Engineer: The target is Protein yippee-like, from Nosematidae: MTQQILRNPFVVQCKACNFIICDSFSLLDYKNNLLIFSSVASTVTIDSNKHTDSDTVYSIIRCKCSNMVGRKYFTTNVDMNGYSGMYFINKECVYSYMLGGNSGCKNVTLHDVAEDVEKLQKLCLYLYKKINNGK

The starting binder is a nanobody, numbered sequentially along its chain: QVQLQESGGGLVQAGGSLRLSCAASGSISNINVLGWYRQAPGKQRELLASINNHDRTNYADSVKDRFTISRDNAKNTVYLQINSLKPEDTAVYYCNSKTFLPDFRILSYWGQGTQVTVSS

Predicted starting complex, target first:
Amino acid sequence: MTQQILRNPFVVQCKACNFIICDSFSLLDYKNNLLIFSSVASTVTIDSNKHTDSDTVYSIIRCKCSNMVGRKYFTTNVDMNGYSGMYFINKECVYSYMLGGNSGCKNVTLHDVAEDVEKLQKLCLYLYKKINNGK
Amino acid sequence: QVQLQESGGGLVQAGGSLRLSCAASGSISNINVLGWYRQAPGKQRELLASINNHDRTNYADSVKDRFTISRDNAKNTVYLQINSLKPEDTAVYYCNSKTFLPDFRILSYWGQGTQVTVSS
Repeated sequence: MTQQILRNPFVVQCKACNFIICDSFSLLDYKNNLLIFSSVASTVTIDSNKHTDSDTVYSIIRCKCSNMVGRKYFTTNVDMNGYSGMYFINKECVYSYMLGGNSGCKNVTLHDVAEDVEKLQKLCLYLYKKINNGK
Repeated sequence: QVQLQESGGGLVQAGGSLRLSCAASGSISNINVLGWYRQAPGKQRELLASINNHDRTNYADSVKDRFTISRDNAKNTVYLQINSLKPEDTAVYYCNSKTFLPDFRILSYWGQGTQVTVSS
């Protein structure tokens, strides 16, 4: 019925700690339970170690909290259709949080509110950095 | 539904240039990413360049110094300027649109393609 929710940008947050991993402005594709991004947040780390699996070379992507959230592929196989050098985030490791969206909850617990507050604090910090230092 | 119409392909000598166009129509207000791909005979379709609804661009390493993606919102058209063409750039070039939906769903639409042939 309403299409307006498709117009809002969103951020992608680590399920374990709610730190921002990336945002919809960098999203290129979804494929095989993976989100494919052209860039990630500056606080996300890429392991220096590289792994080789068949014809692919990759490094592990970690949240600021050290949880593994995906892989950065330097060389890719046929199933990746030219996304070499891109960031593949496992959607099972993240939540999406839509900016400017609302939900009408009937039975909101204190735990739910506390989680939402933490997500908003992390989002505010991310936006502050983007606005004030051009990043 | 999104309809995409590519144009501007053709035969060109090595070192030459072409400007490809992709006109979008239909439900275009919801498009998040427009991209250019190519597929040479016997090869897989590969992403060359993309541009999102906030004008952020991305390029494949193999073409980033020679190809430029741009958009004209008034005409609902995305362009690919392809310079310093080489015989290995010979392929069918495709336009693609992606619309991202809640719960990590995606709508993806393809054009018919336009042939680019680079003679040596």

All structures and mutation effects here come from computational prediction rather than measurement.

What happens with K98->R and F100->L, in the binder's CDR3?

Analyst: The variant ranks worse, so the starting design remains the reference. There, binder K98 lies against target D29, and F100 covers target L27, L28 and D29. The variant has no reliable pose to inspect. Leucine may cover that stretch less well than an aromatic ring, but either mutation could be responsible.

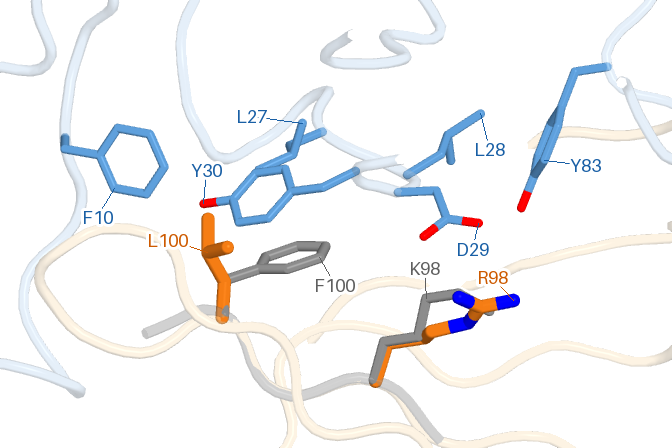
K98->R and F100->L overlaid on the reference pose near target F10, L27 to Y30 and Y83, with old side chains gray, new ones orange and target residues blue. These views use one predicted model apiece and draw its polar contacts as dashes; a bond that most other predictions lack is treated as absent in the text.

Engineer: What about F104->M alone, further along CDR3?

Analyst: The modelled interaction gets stronger, and this becomes the reference. Phenylalanine touches target Y30, L35, K91 and S96. Methionine gives up Y30 but adds V94 and Y95, perhaps because its flexible, nonpolar chain can follow that strand. Binder framework residues Q44 and L47 also gain hydrogen bonds to target N81, so the benefit may not be purely local.

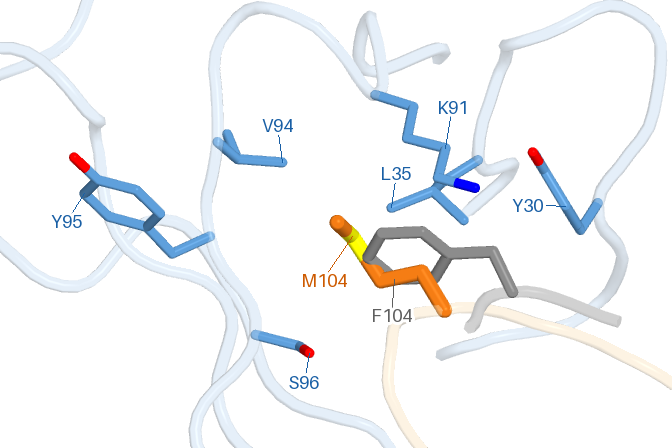
F104->M among target Y30, L35, K91, V94, Y95 and S96.

Engineer: How do L101->Y and I106->Q fare in the same loop?

Analyst: Together they are predicted to be helpful, and both carry forward. Binder L101 has no stable contact, whereas Y101 hydrogen bonds through its backbone to target Y30. Q106 keeps isoleucine's contact with Y30 and adds hydrogen bonds to target D29 and the Y30 backbone. An amide plausibly suits this polar edge better than a hydrocarbon, though neither mutation is tested alone.

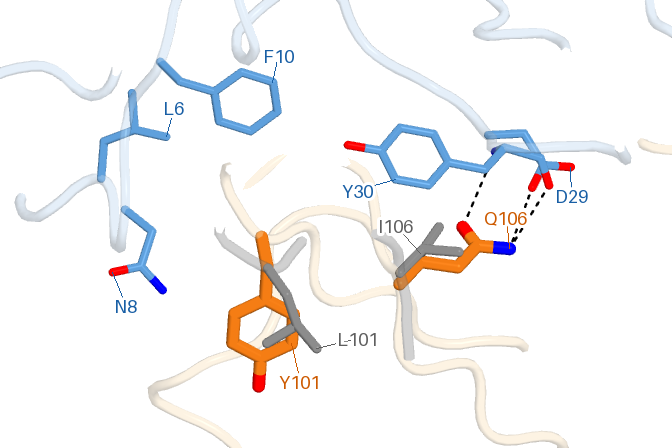
L101->Y and I106->Q with target L6, N8, F10, D29 and Y30.

Engineer: Suppose we combine N53->T and R56->D in CDR2 with P102->T and M104->I in CDR3?

Analyst: That ranks far worse. Binder N53 loses its hydrogen bond to the target I5 backbone, and the short, acidic D56 lacks arginine's bonds to target S26 and S39. T102 only grazes target F10, where proline touches N8, F10 and M98 and bonds to S96. I104 retains only target K91. With contacts thinning at every mutated site, the blame cannot be assigned to one.

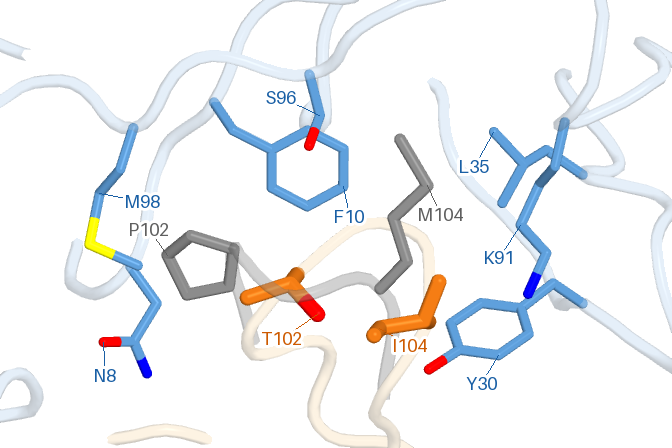
P102->T and M104->I beside target N8, F10, Y30, L35, K91, S96 and M98.

Engineer: And N52->F, N53->S, D55->G and R56->I, all in CDR2?

Analyst: The modelled interaction gets much weaker. Binder F52 lies against target F25, S26, L28 and S38, but the loop loses its hydrogen bonds from N52 to the target F25 backbone, from N53 to I5, and from R56 to S26 and S39. Position 55 has no lasting contact either way. The binder shifts, suggesting that the added nonpolar bulk does not replace those polar anchors.

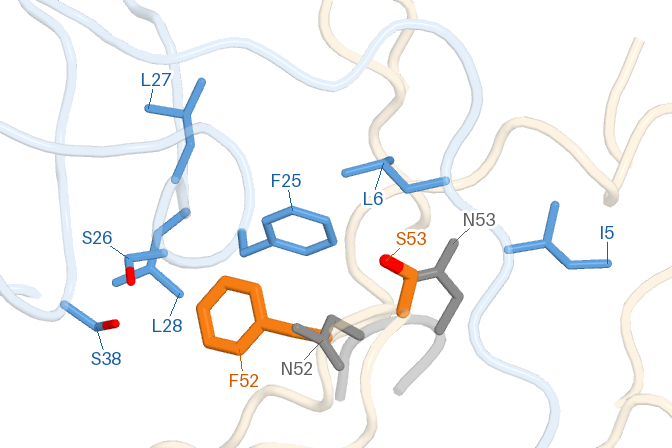
N52->F and N53->S near target I5, L6, F25 to L28 and S38.

Engineer: What does L34->I in CDR1 do alongside F100->Y?

Analyst: The pair is predicted to be harmful. Binder position 34 loses its contact with target M1. Y100 makes new hydrogen bonds, including to the backbone of target L28 and D29, but no longer rests against Y30, while binder M104 loses target V94 and Y95. Accommodating the hydroxyl may cost packing elsewhere, although L34->I could also account for the decline.

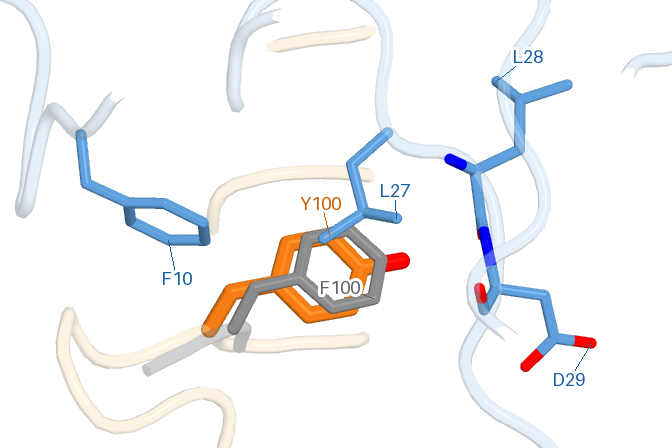
F100->Y near target F10, L27, L28 and D29, with the reference binder overlaid on the new pose.

Engineer: How about a run of CDR3 mutations: F100->L, Y101->V, P102->L and D103->Y?

Analyst: This variant ranks far below the reference. It cannot be placed with confidence, so its contacts are unknown. In the reference, binder F100 spans target L27 to Y30, the backbones of Y101 and P102 bond to target Y30 and S96, and D103 only brushes S96. Replacing the whole stretch may disturb the loop shape that aligns these contacts.

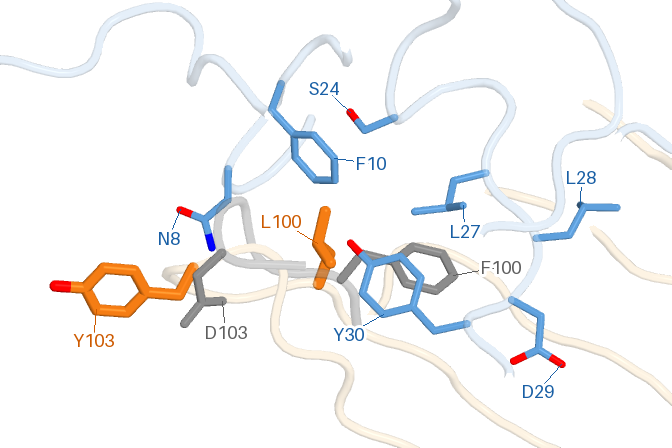
F100->L and D103->Y overlaid on the reference pose, with target N8, F10, S24 and L27 to Y30.

Engineer: What if N52->Y, N53->Q and R56->S accompany F100->M?

Analyst: They are predicted to be very harmful. Again no dependable pose emerges. The mutations replace the CDR2 residues that bond to target F25, I5, S26 and S39, along with the ring covering target L27 to Y30. Disturbing both loops at once is a plausible cause.

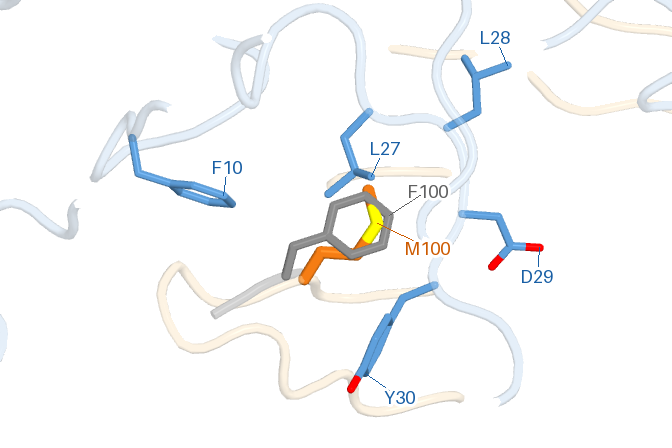
F100->M beside target F10, L27, L28, D29 and Y30.

Engineer: What comes of D55->S in CDR2 with R105->G in CDR3?

Analyst: The modelled interaction becomes far weaker. Local contacts do not explain it: binder D55 has no stable partner, R105 only skims target Y30, and neither replacement engages the target. Yet the pose moves, and binder Y37 and Q44 lose their hydrogen bonds to target Y83 and N81. An indirect effect on loop shape is possible.

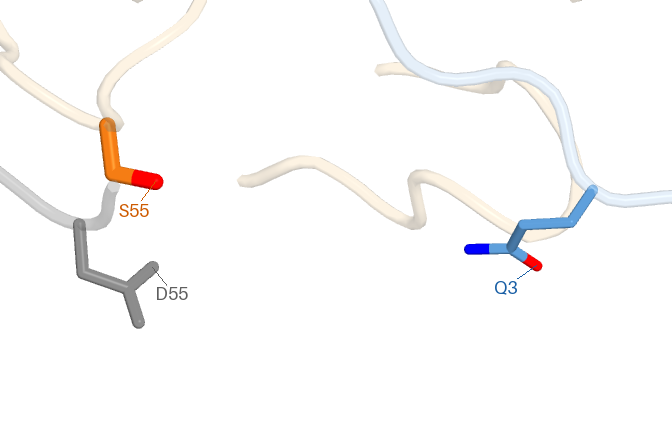
D55->S with target Q3.

Engineer: And D55->G with R105->T, at those same positions?

Analyst: That pair is predicted to be harmless, ranking about level, and the reference stays. Neither new residue holds a steady contact, and binder H54 loses target L6. So neither original side chain seems essential. The previous variant may suffer because glycine at 105 loosens CDR3, though serine at 55 is not ruled out.

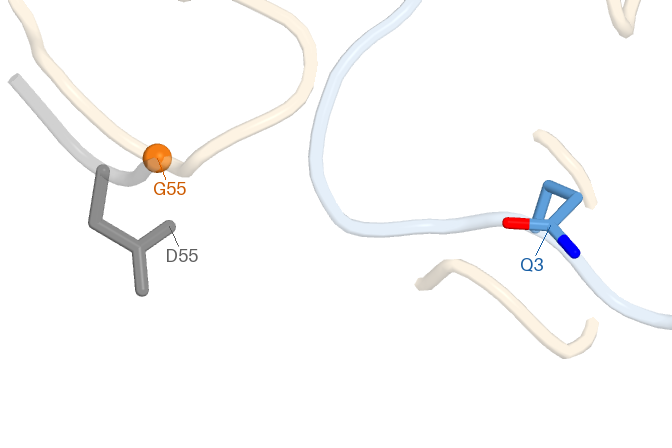
D55->G with target Q3.

Engineer: What does N52->H do by itself?

Analyst: It ranks worse. Histidine keeps the hydrogen bond to the target F25 backbone and adds contact with L28. Nearby, binder N53 gains target F25 while H54 loses L6. These contacts offer no clear reason for the decline.

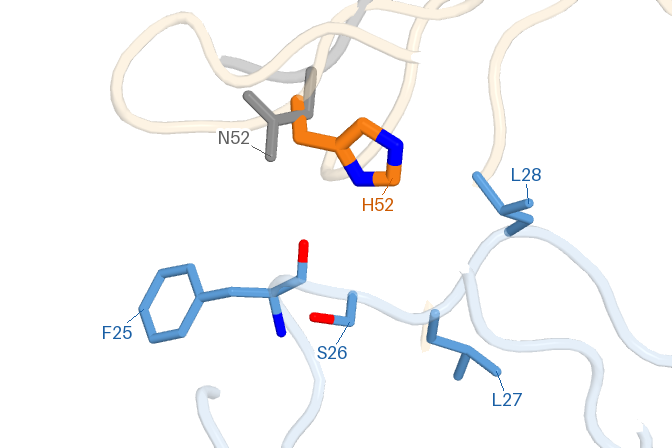
N52->H beside target F25, S26, L27 and L28.

Engineer: And N32->I, in CDR1?

Analyst: This mutation alone makes the modelled interaction much weaker. Asparagine only grazes target R7, while isoleucine settles against target L27. The binder repositions and loses its framework hydrogen bonds to target Y83 and N81. The new hydrophobic contact may draw it into a poorer overall fit.

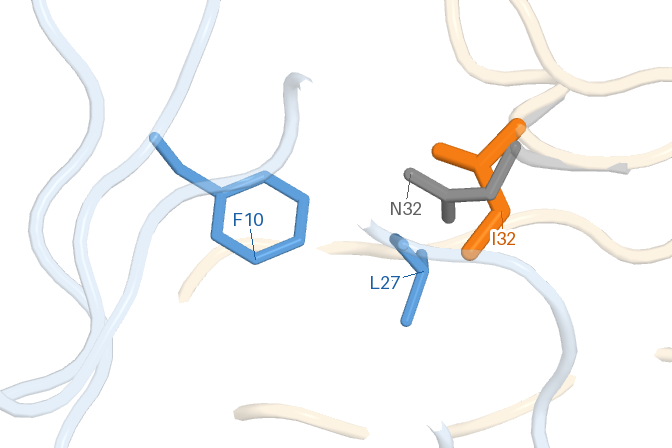
N32->I near target F10 and L27, with the reference binder overlaid on the new pose.

Engineer: How does the combination of N52->L, P102->A, M104->F and R105->T compare?

Analyst: It ranks better and becomes the reference. Binder L52 trades the hydrogen bond to target F25 for packing against S26 and L28. A102 keeps target F10 and the backbone bond to S96, and T105 skims Y30 as arginine does. The restored F104 lacks methionine's backbone bond to target K91, but touches L35 as well as Y30, K91 and V94 to S96. Binder Q106 loses its bond to target D29. Better nonpolar packing may outweigh the lost bonds, but no single mutation can take the credit.

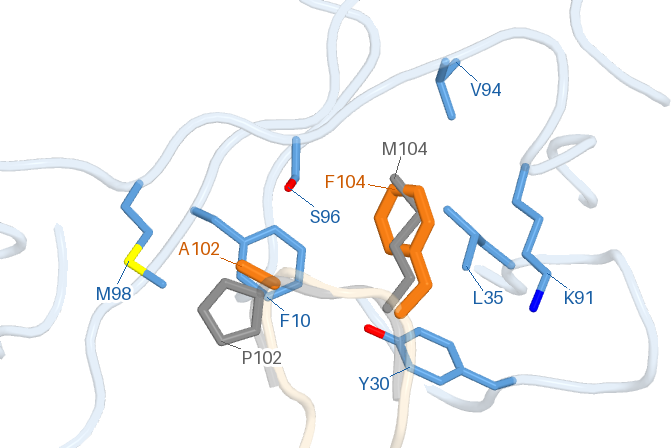
P102->A and M104->F among target F10, Y30, L35, K91, V94, S96 and M98.

Engineer: What about I31->E in CDR1, with F100->Q, Y101->R and T105->A?

Analyst: The set is predicted to be strongly harmful. Binder E31 reaches target L6, R7 and N8, where isoleucine has no stable contact. Q100 bonds to the backbone of target S24 and L27 but gives up the ring's packing against L28 to Y30. R101 loses the backbone bond to target Y30, and A105 no longer brushes it. The new contacts apparently cannot make up for the loosened hold around Y30.

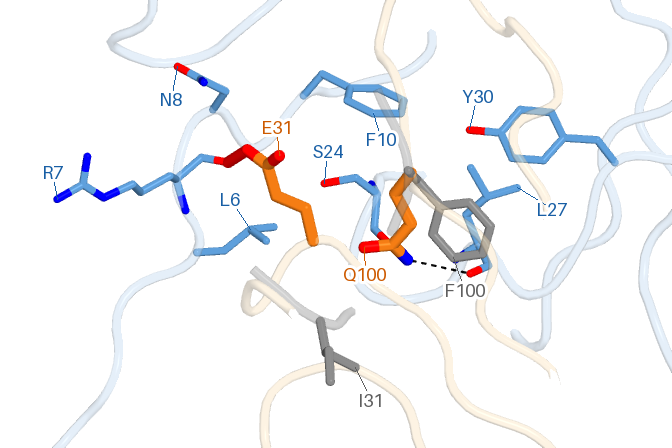
I31->E and F100->Q with target L6, R7, N8, F10, S24, L27 and Y30.

Engineer: And S29->Y in CDR1 together with F100->R?

Analyst: The ranking is far worse, and no trustworthy pose results. In the reference, binder S29 has only a glancing contact with target Q4, whereas F100 covers target L27 to Y30. Putting a charge against that largely nonpolar stretch seems the likelier problem, despite the acidic D29, but the effects are not separated.

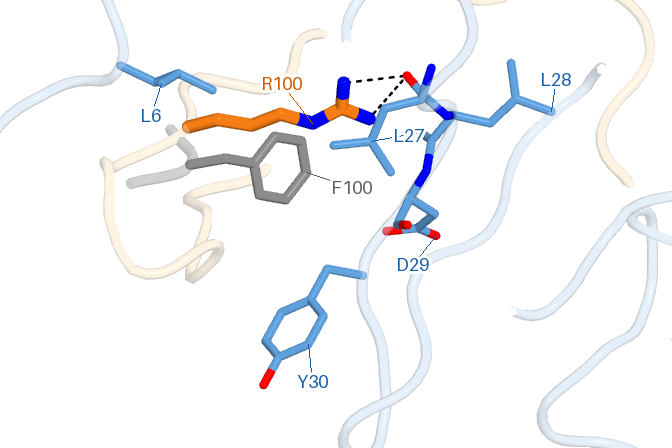
F100->R beside target L6, L27, L28, D29 and Y30.

Engineer: Which design is best overall?

Analyst: The one carrying N52->L, L101->Y, P102->A, R105->T and I106->Q, with position 104 back at phenylalanine. It ranks far better than the start, and its interface is confidently predicted: QVQLQESGGGLVQAGGSLRLSCAASGSISNINVLGWYRQAPGKQRELLASILNHDRTNYADSVKDRFTISRDNAKNTVYLQINSLKPEDTAVYYCNSKTFYADFTQLSYWGQGTQVTVSS

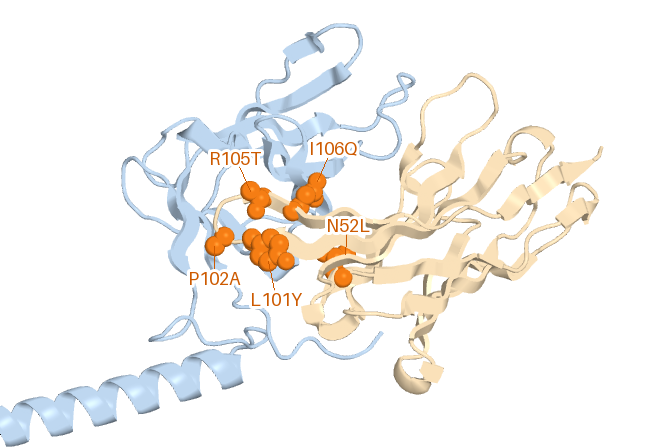
The final complex, with the target pale blue, the binder pale orange and side chains that differ from the start as orange spheres.

Engineer: So what does this target want from a binder?

Analyst: The predictions favor a CDR3 that covers target L27 to Y30 and the strand around S96. Phenylalanine is the best-supported choice at binder 100: every variant replacing it ranks worse, though each carries other mutations. Position 104 suits a large nonpolar side chain, methionine or phenylalanine. Y101 and either proline or alanine at 102 supply backbone hydrogen bonds, Q106 bonds to the target Y30 backbone, and K98 forms a salt bridge with target D29.

In CDR2, they favor leucine or asparagine at 52, asparagine at 53, and arginine at 56 reaching the target's serines. The framework contributes too, with binder Y37, Q44 and L47 holding the target's N81 to Y83 loop.

They disfavor histidine at binder 52, isoleucine at 32 and, less certainly, glycine at 105. An added contact is a poor guide by itself, and the favored designs keep the CDR3 packing and the framework hydrogen bonds in place together.